# Designing a minibinder against an archaeal DUF3303 protein

The target is a DUF3303 domain-containing protein from Archaea.

Target sequence: MPELGKVYCMIFAFMIFYRVRPLTEADKKKARTEWERFKKKLSKEVVIVGEYAHIWGTTYNGMIIIESRDLSAFHDFWHMFRETTRWYVPETKTYIAQREE

Starting minibinder sequence: MAKVDLTVDSKEGTASGTFESDDFIKSVSVTIMPIGNLVLVFIEFNDDGWYLVEIVDNVVVGVYPALPGYDVKYNVKKLKDGIFEIKVEIKEKQ

Here is the predicted structure of the unmutated complex.
Amino acid sequence: MPELGKVYCMIFAFMIFYRVRPLTEADKKKARTEWERFKKKLSKEVVIVGEYAHIWGTTYNGMIIIESRDLSAFHDFWHMFRETTRWYVPETKTYIAQREE
Amino acid sequence: MAKVDLTVDSKEGTASGTFESDDFIKSVSVTIMPIGNLVLVFIEFNDDGWYLVEIVDNVVVGVYPALPGYDVKYNVKKLKDGIFEIKVEIKEKQ
């Protein structure tokens, strides 16, 4: 068992598509506040590269690109992310890629 | 309760197996990403949670269950060189 988690020379990109259910204006503000607070607590090993909304051509209406060299750190991020967002995000779809140098 | 039983050929990048579920797990998708001596097996459930198996030089070095809100039992076993069996049992938390 390694003393530290595995950190790779390559960078993984995680493209997380999500669907926000219809919300009242009050709930939208609450969700935004929680999301901004969540982003302030991110591990140094996880970087939000981009946040995108108003996606067409799929049932998902938003997408976030996360990068990390550390799968364990991404795993911890995912747990916190879903705990924070599950009340207003019922569905996600995640794609994993290697970032080209 | 849902049960997934996969046999993964890490050299060919293929998987086959069975999926049994009550009503709460509707879909399972499996992606195999060979990257040099690393192979990632990414199993996604209901487009909501996932289960990642990390294999380096034919050795399982990490298993990452990312299914918050579920009780998960899992077993990953090497059957022979390059061939792995992945079993996952999933129950919705009360």
């Amino acid at each position: 068992m390694p003393e530290l988690g595995k950190v790779y020379c390559m960078i993984f990109a995680f493209m997380i598509f999500y669907r926000v259910r219809p919300l009242t204006e009050a709930d939208k503000k609450k969700a935004r506040t929680e999301w901004e607070r969540f982003k302030k607590k991110l591990s140094k090993e996880v970087v939000i590269v981009g946040e995108y909304a108003h996606i067409w051509g799929t049932t998902y209406n938003g997408m976030i690109i996360i990068e990390s060299r550390d799968l364990s750190a991404f795993h911890d991020f995912w747990h916190m992310f879903r705990e924070t967002t599950r009340w207003y995000v019922p569905e996600t779809k995640t794609y994993i890629a290697q970032r080209e140098e | 309760m849902a049960k997934v039983d996969l046999t993964v050929d890490s050299k060919e990048g293929t998987a086959s197996g069975t999926f049994e579920s009550d009503d709460f797990i509707k879909s399972v998708s499996v992606t195999i990403m060979p990257i040099g001596n690393l192979v990632l097996v990414f199993i996604e459930f209901n487009d909501d949670g996932w289960y990642l198996v990390e294999i380096v030089d034919n050795v399982v070095v990490g298993v990452y269950p990312a299914l918050p809100g579920y009780d998960v039992k899992y077993n990953v076993k090497k059957l022979k060189d390059g061939i792995f069996e992945i079993k996952v049992e999933i129950k919705e938390k009360q």

Every structure and every change in binding described here is computed by a model that judges predicted interfaces, and none is measured.

Trial 1. With valine in place of the binder's Thr7, predicted binding is about the same. The replacement trades a hydroxyl for a methyl group on strand 1 and preserves the branched shape that suits a strand. Neither residue makes lasting contact with the target, and the starting design remains the best design so far.

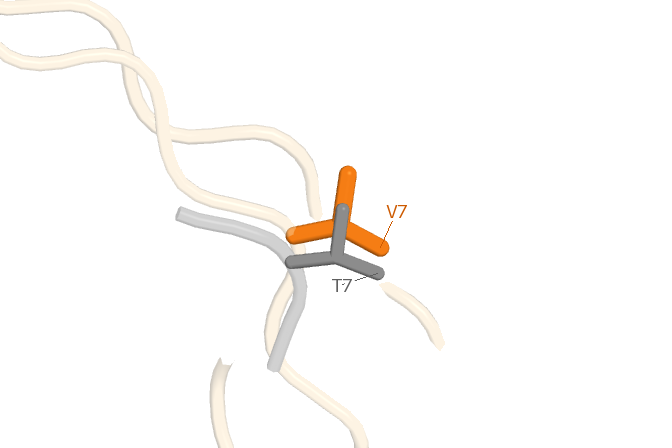
Valine in place of binder Thr7, with the old side chain gray and the new one orange; target residues are blue in close-ups, but none is near enough to appear here. Here and below, any dashes link polar atoms that lie close in one sampled model; a bond that most other predictions lack is treated as absent in the text.

Trial 2. Methionine in place of Phe42 gives a binder that is predicted to bind more weakly. The phenylalanine, on strand 4, rests against the target's Thr94 and Ile96. The model cannot place the methionine variant reliably, so its contacts are unknown, but a rigid ring may cover this stretch of target strand better than a flexible chain does. Phe42 stays.

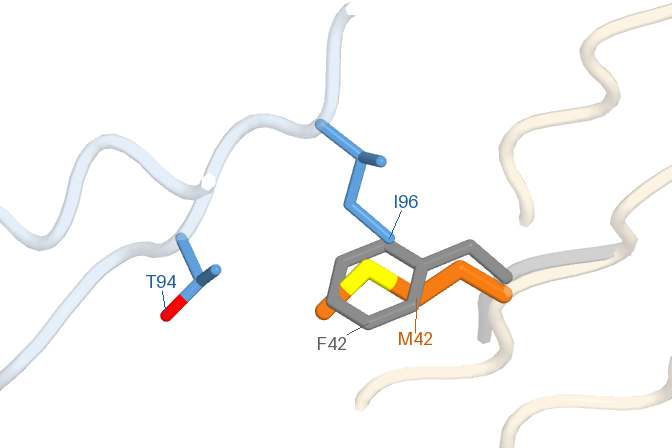
Methionine in place of binder Phe42, with target Thr94 and Ile96.

Trial 3. Phenylalanine in place of Pro68 makes the binder more likely to bind, by the model. The proline, in a loop, touches His79 and Arg82 on a target helix, and its backbone hydrogen-bonds to target Arg86. Phenylalanine instead lies against target Glu83 and Arg86. Long charged side chains have nonpolar stems, and the larger ring probably benefits from covering them. Elsewhere, binder Asp48 gains a hydrogen bond to target Thr92, and binder Leu52 reaches target Ile96. The replacement is carried forward.

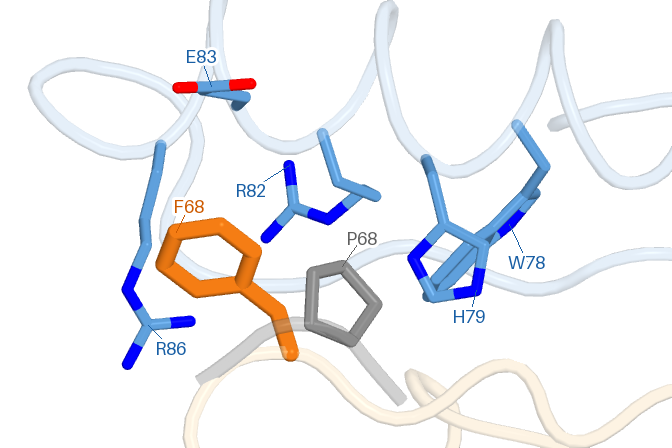
Phenylalanine in place of binder Pro68, with target Trp78, His79, Arg82, Glu83 and Arg86.

Trial 4. With asparagine in place of Leu52, the binder is predicted to bind far more weakly than the best design so far. This strand 5 leucine meets the target's Leu71 and Ile96, whereas the variant has no trustworthy modelled arrangement. Asparagine is similar in size but polar, and the likely problem is an amide that must give up water to sit among hydrocarbon side chains. Leucine is retained.

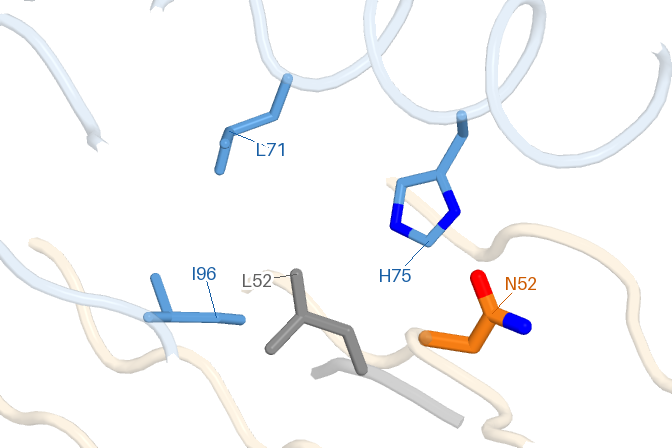
Asparagine in place of binder Leu52, with target Leu71, His75 and Ile96.

Trial 5. Valine in place of Ile32 leaves the binder about as likely to bind, by the model. The side chain, on strand 3, loses a methyl group and has no settled contact with the target before or after. Binder Leu38 picks up a contact with target Met10, without evident benefit. The replacement is not kept.

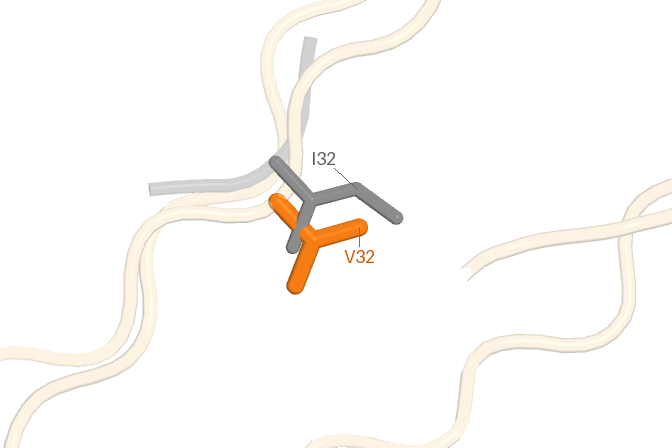
Valine in place of binder Ile32, with no target residue near enough to show.

Trial 6. Lysine in place of the binder's Glu92 makes no appreciable difference to predicted binding. Reversing a charge can matter greatly beside a charged partner, but neither residue at this strand 8 position engages the target consistently. Glu92 stays.

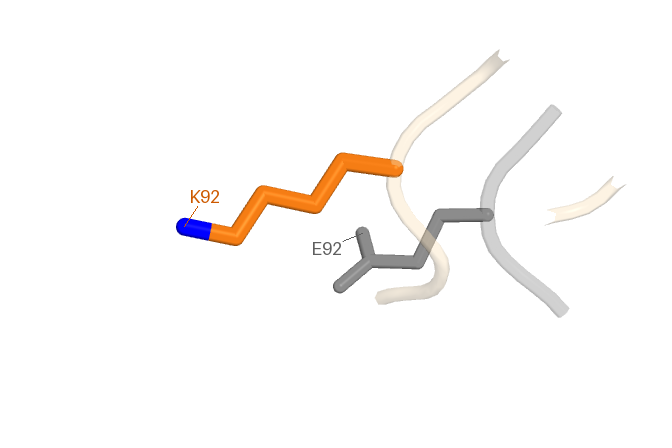
Lysine in place of binder Glu92, with no target residue within drawing range.

Trial 7. With histidine in place of Met33, the binder is predicted to bind about as tightly as before. The methionine, on strand 3, touches target Ile96. Histidine gives up that contact, and binder Ile35 also parts from target Met10. These contacts appear dispensable, perhaps in part because binder Phe42 and Leu52 also cover target Ile96. The best design so far is unchanged.

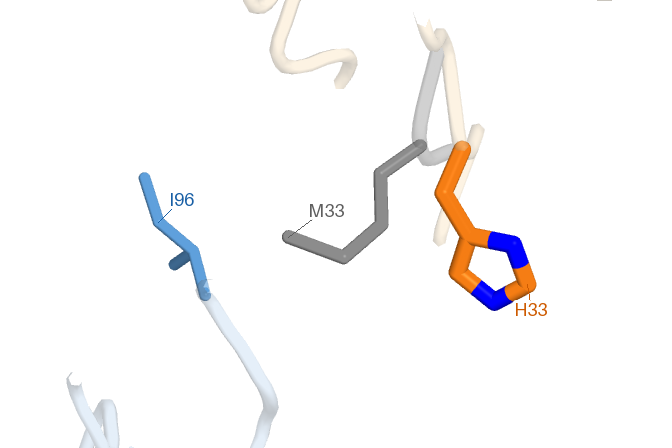
Histidine in place of binder Met33, with target Ile96.

Trial 8. Tyrosine in place of Glu54 makes the binder far less likely to bind, by the model. From strand 5, the glutamate hydrogen-bonds to target Tyr8 and fits against both that ring and target Leu71. The variant's position on the target is too uncertain for its contacts to be read. A bulky ring plausibly fails to reproduce the fit and polar pairing of the carboxylate, and the replacement is dropped.

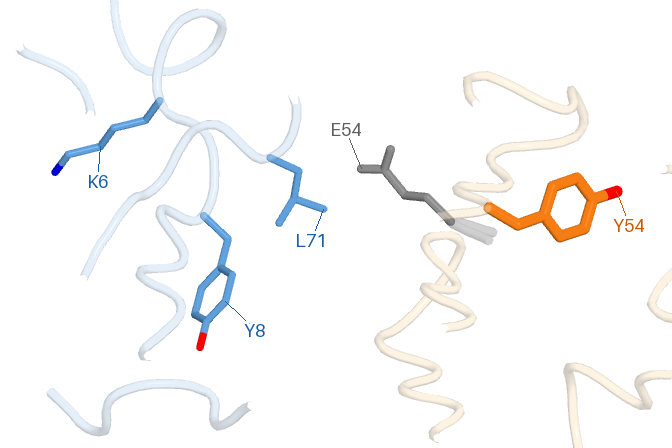
Tyrosine in place of binder Glu54, with target Lys6, Tyr8 and Leu71.

Trial 9. A binder with isoleucine in place of Leu40 is predicted to bind more weakly. Leucine, on strand 4, sits against target Phe12, while isoleucine only grazes target Phe12 and Leu71. Binder Leu52 also loses touch with target Ile96. The two side chains are isomers, which points to shape: branching nearer the backbone seems to fill this space less well. Leu40 is retained.

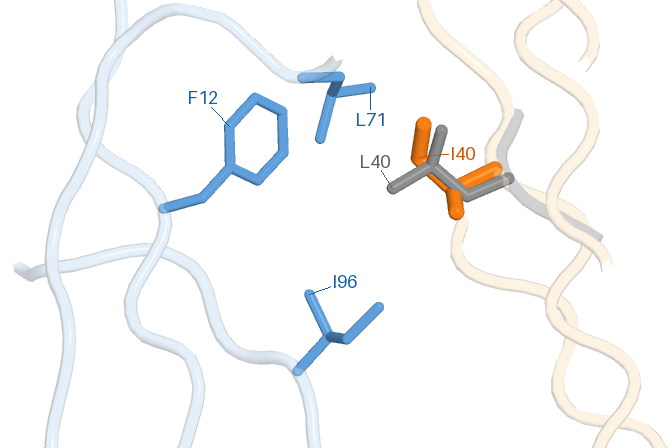
Isoleucine in place of binder Leu40, with target Phe12, Leu71 and Ile96.

Trial 10. With glutamine in place of Glu54, the binder is less likely to bind, by the model. Glutamine still meets target Leu71, but neither hydrogen-bonds to target Tyr8 nor rests against it, and binder Leu38 loses that tyrosine too. New contacts from binder Leu38, Asp48 and Phe68 to target Met10, the Thr92 backbone and Trp78, respectively, do not compensate. Since size hardly changes, the charged carboxylate probably matters, and glutamate stays.

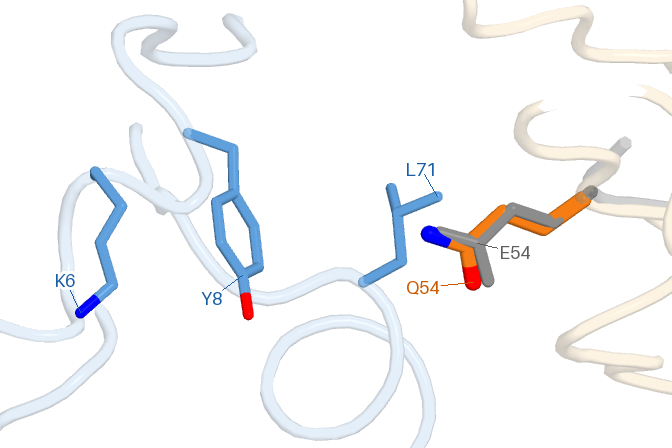
Glutamine in place of binder Glu54, with target Lys6, Tyr8 and Leu71.

Trial 11. Phenylalanine in place of Tyr51 yields a binder that is predicted to bind more tightly. The replacement removes a hydroxyl from a strand 5 residue that has no persistent contact with the target in either form. Elsewhere, binder Ile35 loses contact with target Gln98, and binder Phe42 with target Thr94, so the contacts do not explain the gain. Phe51 joins Phe68 in the best design so far.

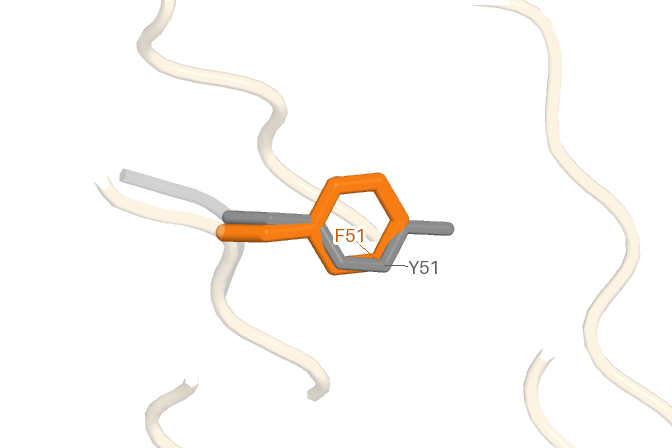
Phenylalanine in place of binder Tyr51, with no target residue close enough to appear.

Trial 12. With threonine in place of Glu54, the binder is predicted to bind more weakly. The shorter side chain loses the hydrogen bond and packing with target Tyr8 and only brushes target Leu71, although binder Leu38 gains target Met10. Tyrosine, glutamine and threonine all fall short here, which suggests that the site favors glutamate's combination of reach and charge. Glu54 is kept.

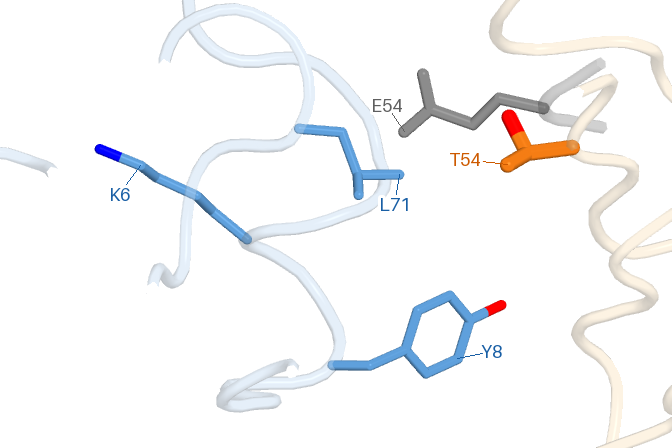
Threonine in place of binder Glu54, with target Lys6, Tyr8 and Leu71.

Trial 13. Valine in place of the binder's Tyr74 makes the design less likely to bind, by the model. Neither residue holds a contact with the target from this strand 7 position, and the only contact change is that binder Leu38 meets target Met10. The contacts leave the loss unexplained, though the large ring might support the binder's own fold. Tyrosine stays.

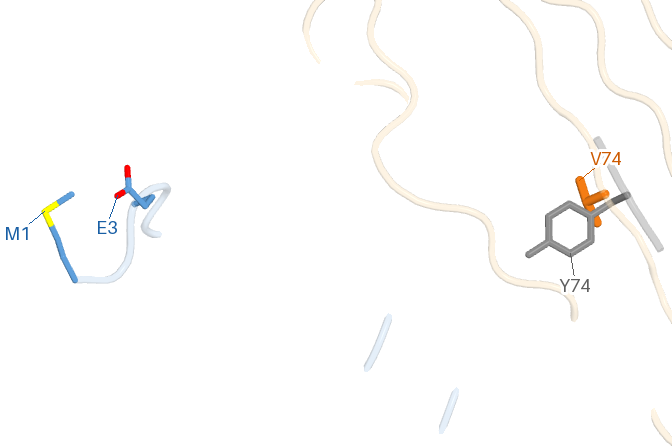
Valine in place of binder Tyr74, with target Met1 and Glu3.

Trial 14. Methionine in place of Tyr64 gives a binder that is predicted to bind far more weakly. The tyrosine, on strand 6, lies across Leu71, Ser72 and His75 of the target helix. Methionine keeps the leucine and histidine but misses the serine. Binder Ile35 regains target Gln98 and binder Glu44 hydrogen-bonds to the backbone of target Thr94, without rescuing the design. A broad, rigid ring probably covers the helix better than a thin chain, and Tyr64 is retained.

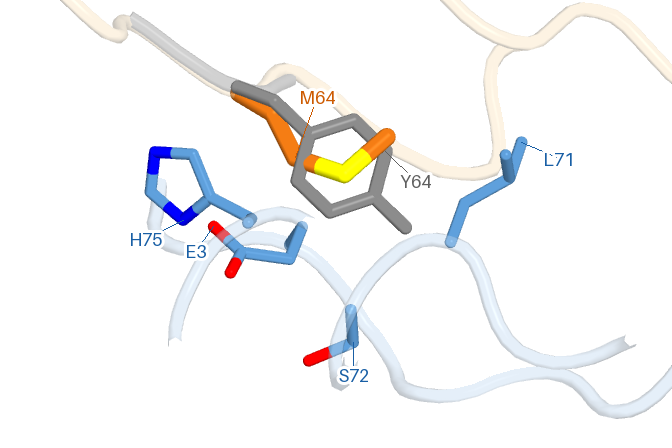
Methionine in place of binder Tyr64, with target Glu3, Leu71, Ser72 and His75.

Trial 15. With lysine in place of Val61, the binder is about equally likely to bind, by the model. The valine, on strand 6, has only a glancing contact with target Glu3, and lysine forms no lasting pair with it despite the opposite charge. Binder Leu38 and Glu54 both lose target Tyr8, while binder Ile35 gains target Gln98 and Leu38 gains target Met10. These shifts may offset each other, but they also caution against crediting the glutamate's value to its hydrogen bond alone. Val61 stays.

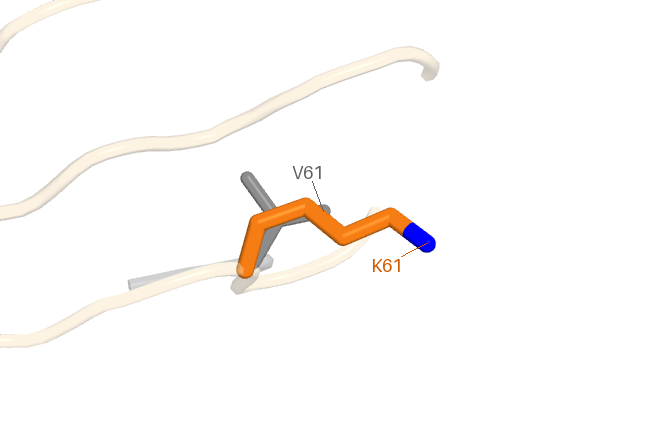
Lysine in place of binder Val61, with no target residue near enough to draw.

Trial 16. A binder with aspartate in place of Glu44 is predicted to bind more tightly. Both acids form a salt bridge from strand 4 to target Lys93, but aspartate is a methylene group shorter. Binder Trp50 now touches and hydrogen-bonds to target Thr94, and binder Leu38 meets target Met10. That last contact has appeared before without benefit, so a likelier explanation is that the shorter acid keeps the charge pair while letting the tryptophan settle against the target strand. Asp44 is carried forward with Phe51 and Phe68.

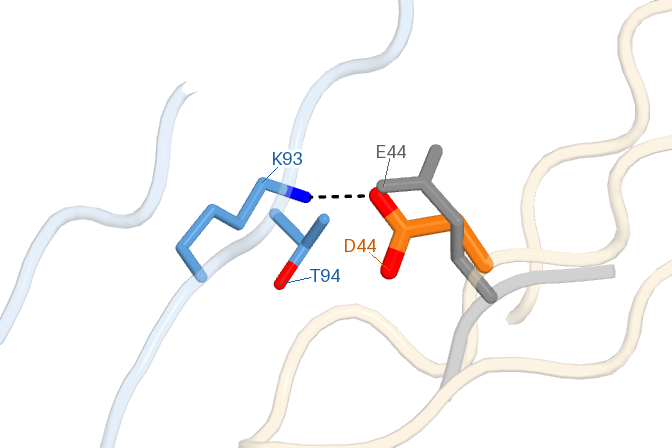
Aspartate in place of binder Glu44, with target Lys93 and Thr94.

Trial 17. Isoleucine in place of Ala66 leaves the binder less likely to bind, by the model. The alanine, on strand 6, touches target Trp78, and isoleucine extends to target Phe74 and His75 as well. Binder Pro65 also comes against that histidine. However, binder Trp50 loses target Phe74 and Trp78, and its hydrogen bond moves from the side chain of target Thr94 to the backbone. The larger residue appears to gain its contacts by crowding out a more useful neighbor, and alanine is kept.

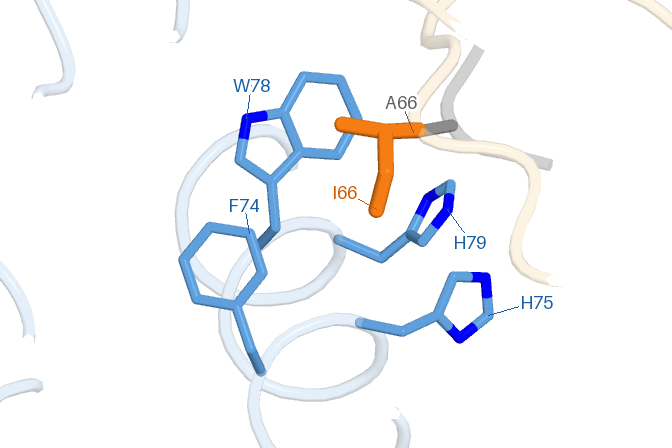
Isoleucine in place of binder Ala66, with target Phe74, His75, Trp78 and His79.

Trial 18. With asparagine in place of the binder's Asp57, predicted binding is essentially unchanged. The aspartate, in a loop, just skims target Val7, and asparagine has no regular partner on the target. The charge here seems to contribute little, and the replacement is not adopted.

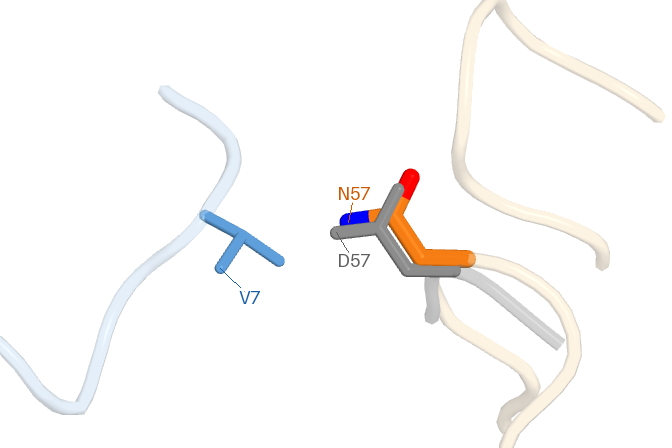
Asparagine in place of binder Asp57, with target Val7.

Trial 19. Lysine in place of Pro65 produces a binder that is predicted to bind more weakly. The backbone at this strand 6 position hydrogen-bonds to target His75 and His79 with either residue, so the differences lie elsewhere. Binder Asp48 loses its salt bridge to target Arg82 and a hydrogen bond to the backbone of target Thr92, and binder Leu38 leaves target Met10. In exchange, binder Leu40 reaches target Leu71, and binder Asp47 hydrogen-bonds to target Tyr60 and touches target Glu91. Proline's rigidity may help hold the wider interface in position, and it stays.

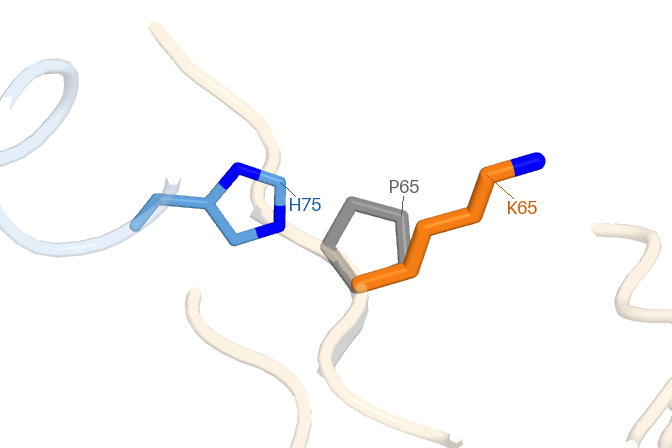
Lysine in place of binder Pro65, with target His75.

The best design overall is the one from trial 16, with aspartate in place of Glu44, phenylalanine in place of Tyr51 and phenylalanine in place of Pro68. It is predicted to bind far more tightly than the starting design, and the model is confident of its interface.

Final minibinder sequence: MAKVDLTVDSKEGTASGTFESDDFIKSVSVTIMPIGNLVLVFIDFNDDGWFLVEIVDNVVVGVYPALFGYDVKYNVKKLKDGIFEIKVEIKEKQ

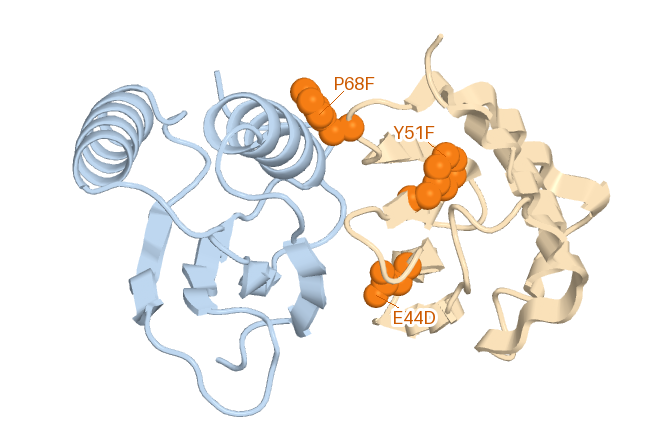
The whole final complex, with the target pale blue, the binder pale orange and the binder's changed side chains, Asp44, Phe51 and Phe68, as orange spheres.

Against this target, the predictions favor binder strands that present a closely fitted nonpolar face. Binder Leu40 meets target Phe12, binder Phe42 meets target Ile96, and binder Leu52 spans target Leu71 and Ile96. The target helix suits aromatic rings: binder Tyr64 over its Leu71, Ser72 and His75, and binder Phe68 against its Trp78, Arg82, Glu83 and Arg86. Binder Trp50 links that helix to target Thr94. Although never itself replaced, it appears to need the room left by a small residue at binder position 66.

Around this face, the predictions favor acids of particular lengths: glutamate at binder position 54, beside target Tyr8, and the shorter aspartate at position 44, paired with target Lys93. Binder Asp48, also untested directly, ties its loop to target Arg82 and Thr92. The model further prefers phenylalanine at binder position 51, proline at 65 and tyrosine at 74, for reasons their own contacts do not reveal.

The replacements to avoid most, by these predictions, are a polar amide at binder position 52, a bulky ring at 54 and loss of the ring at 64. Isoleucine at 40 or 66 and methionine at 42 are also disfavored, so a side chain on this face needs a suitable shape as well as nonpolar character.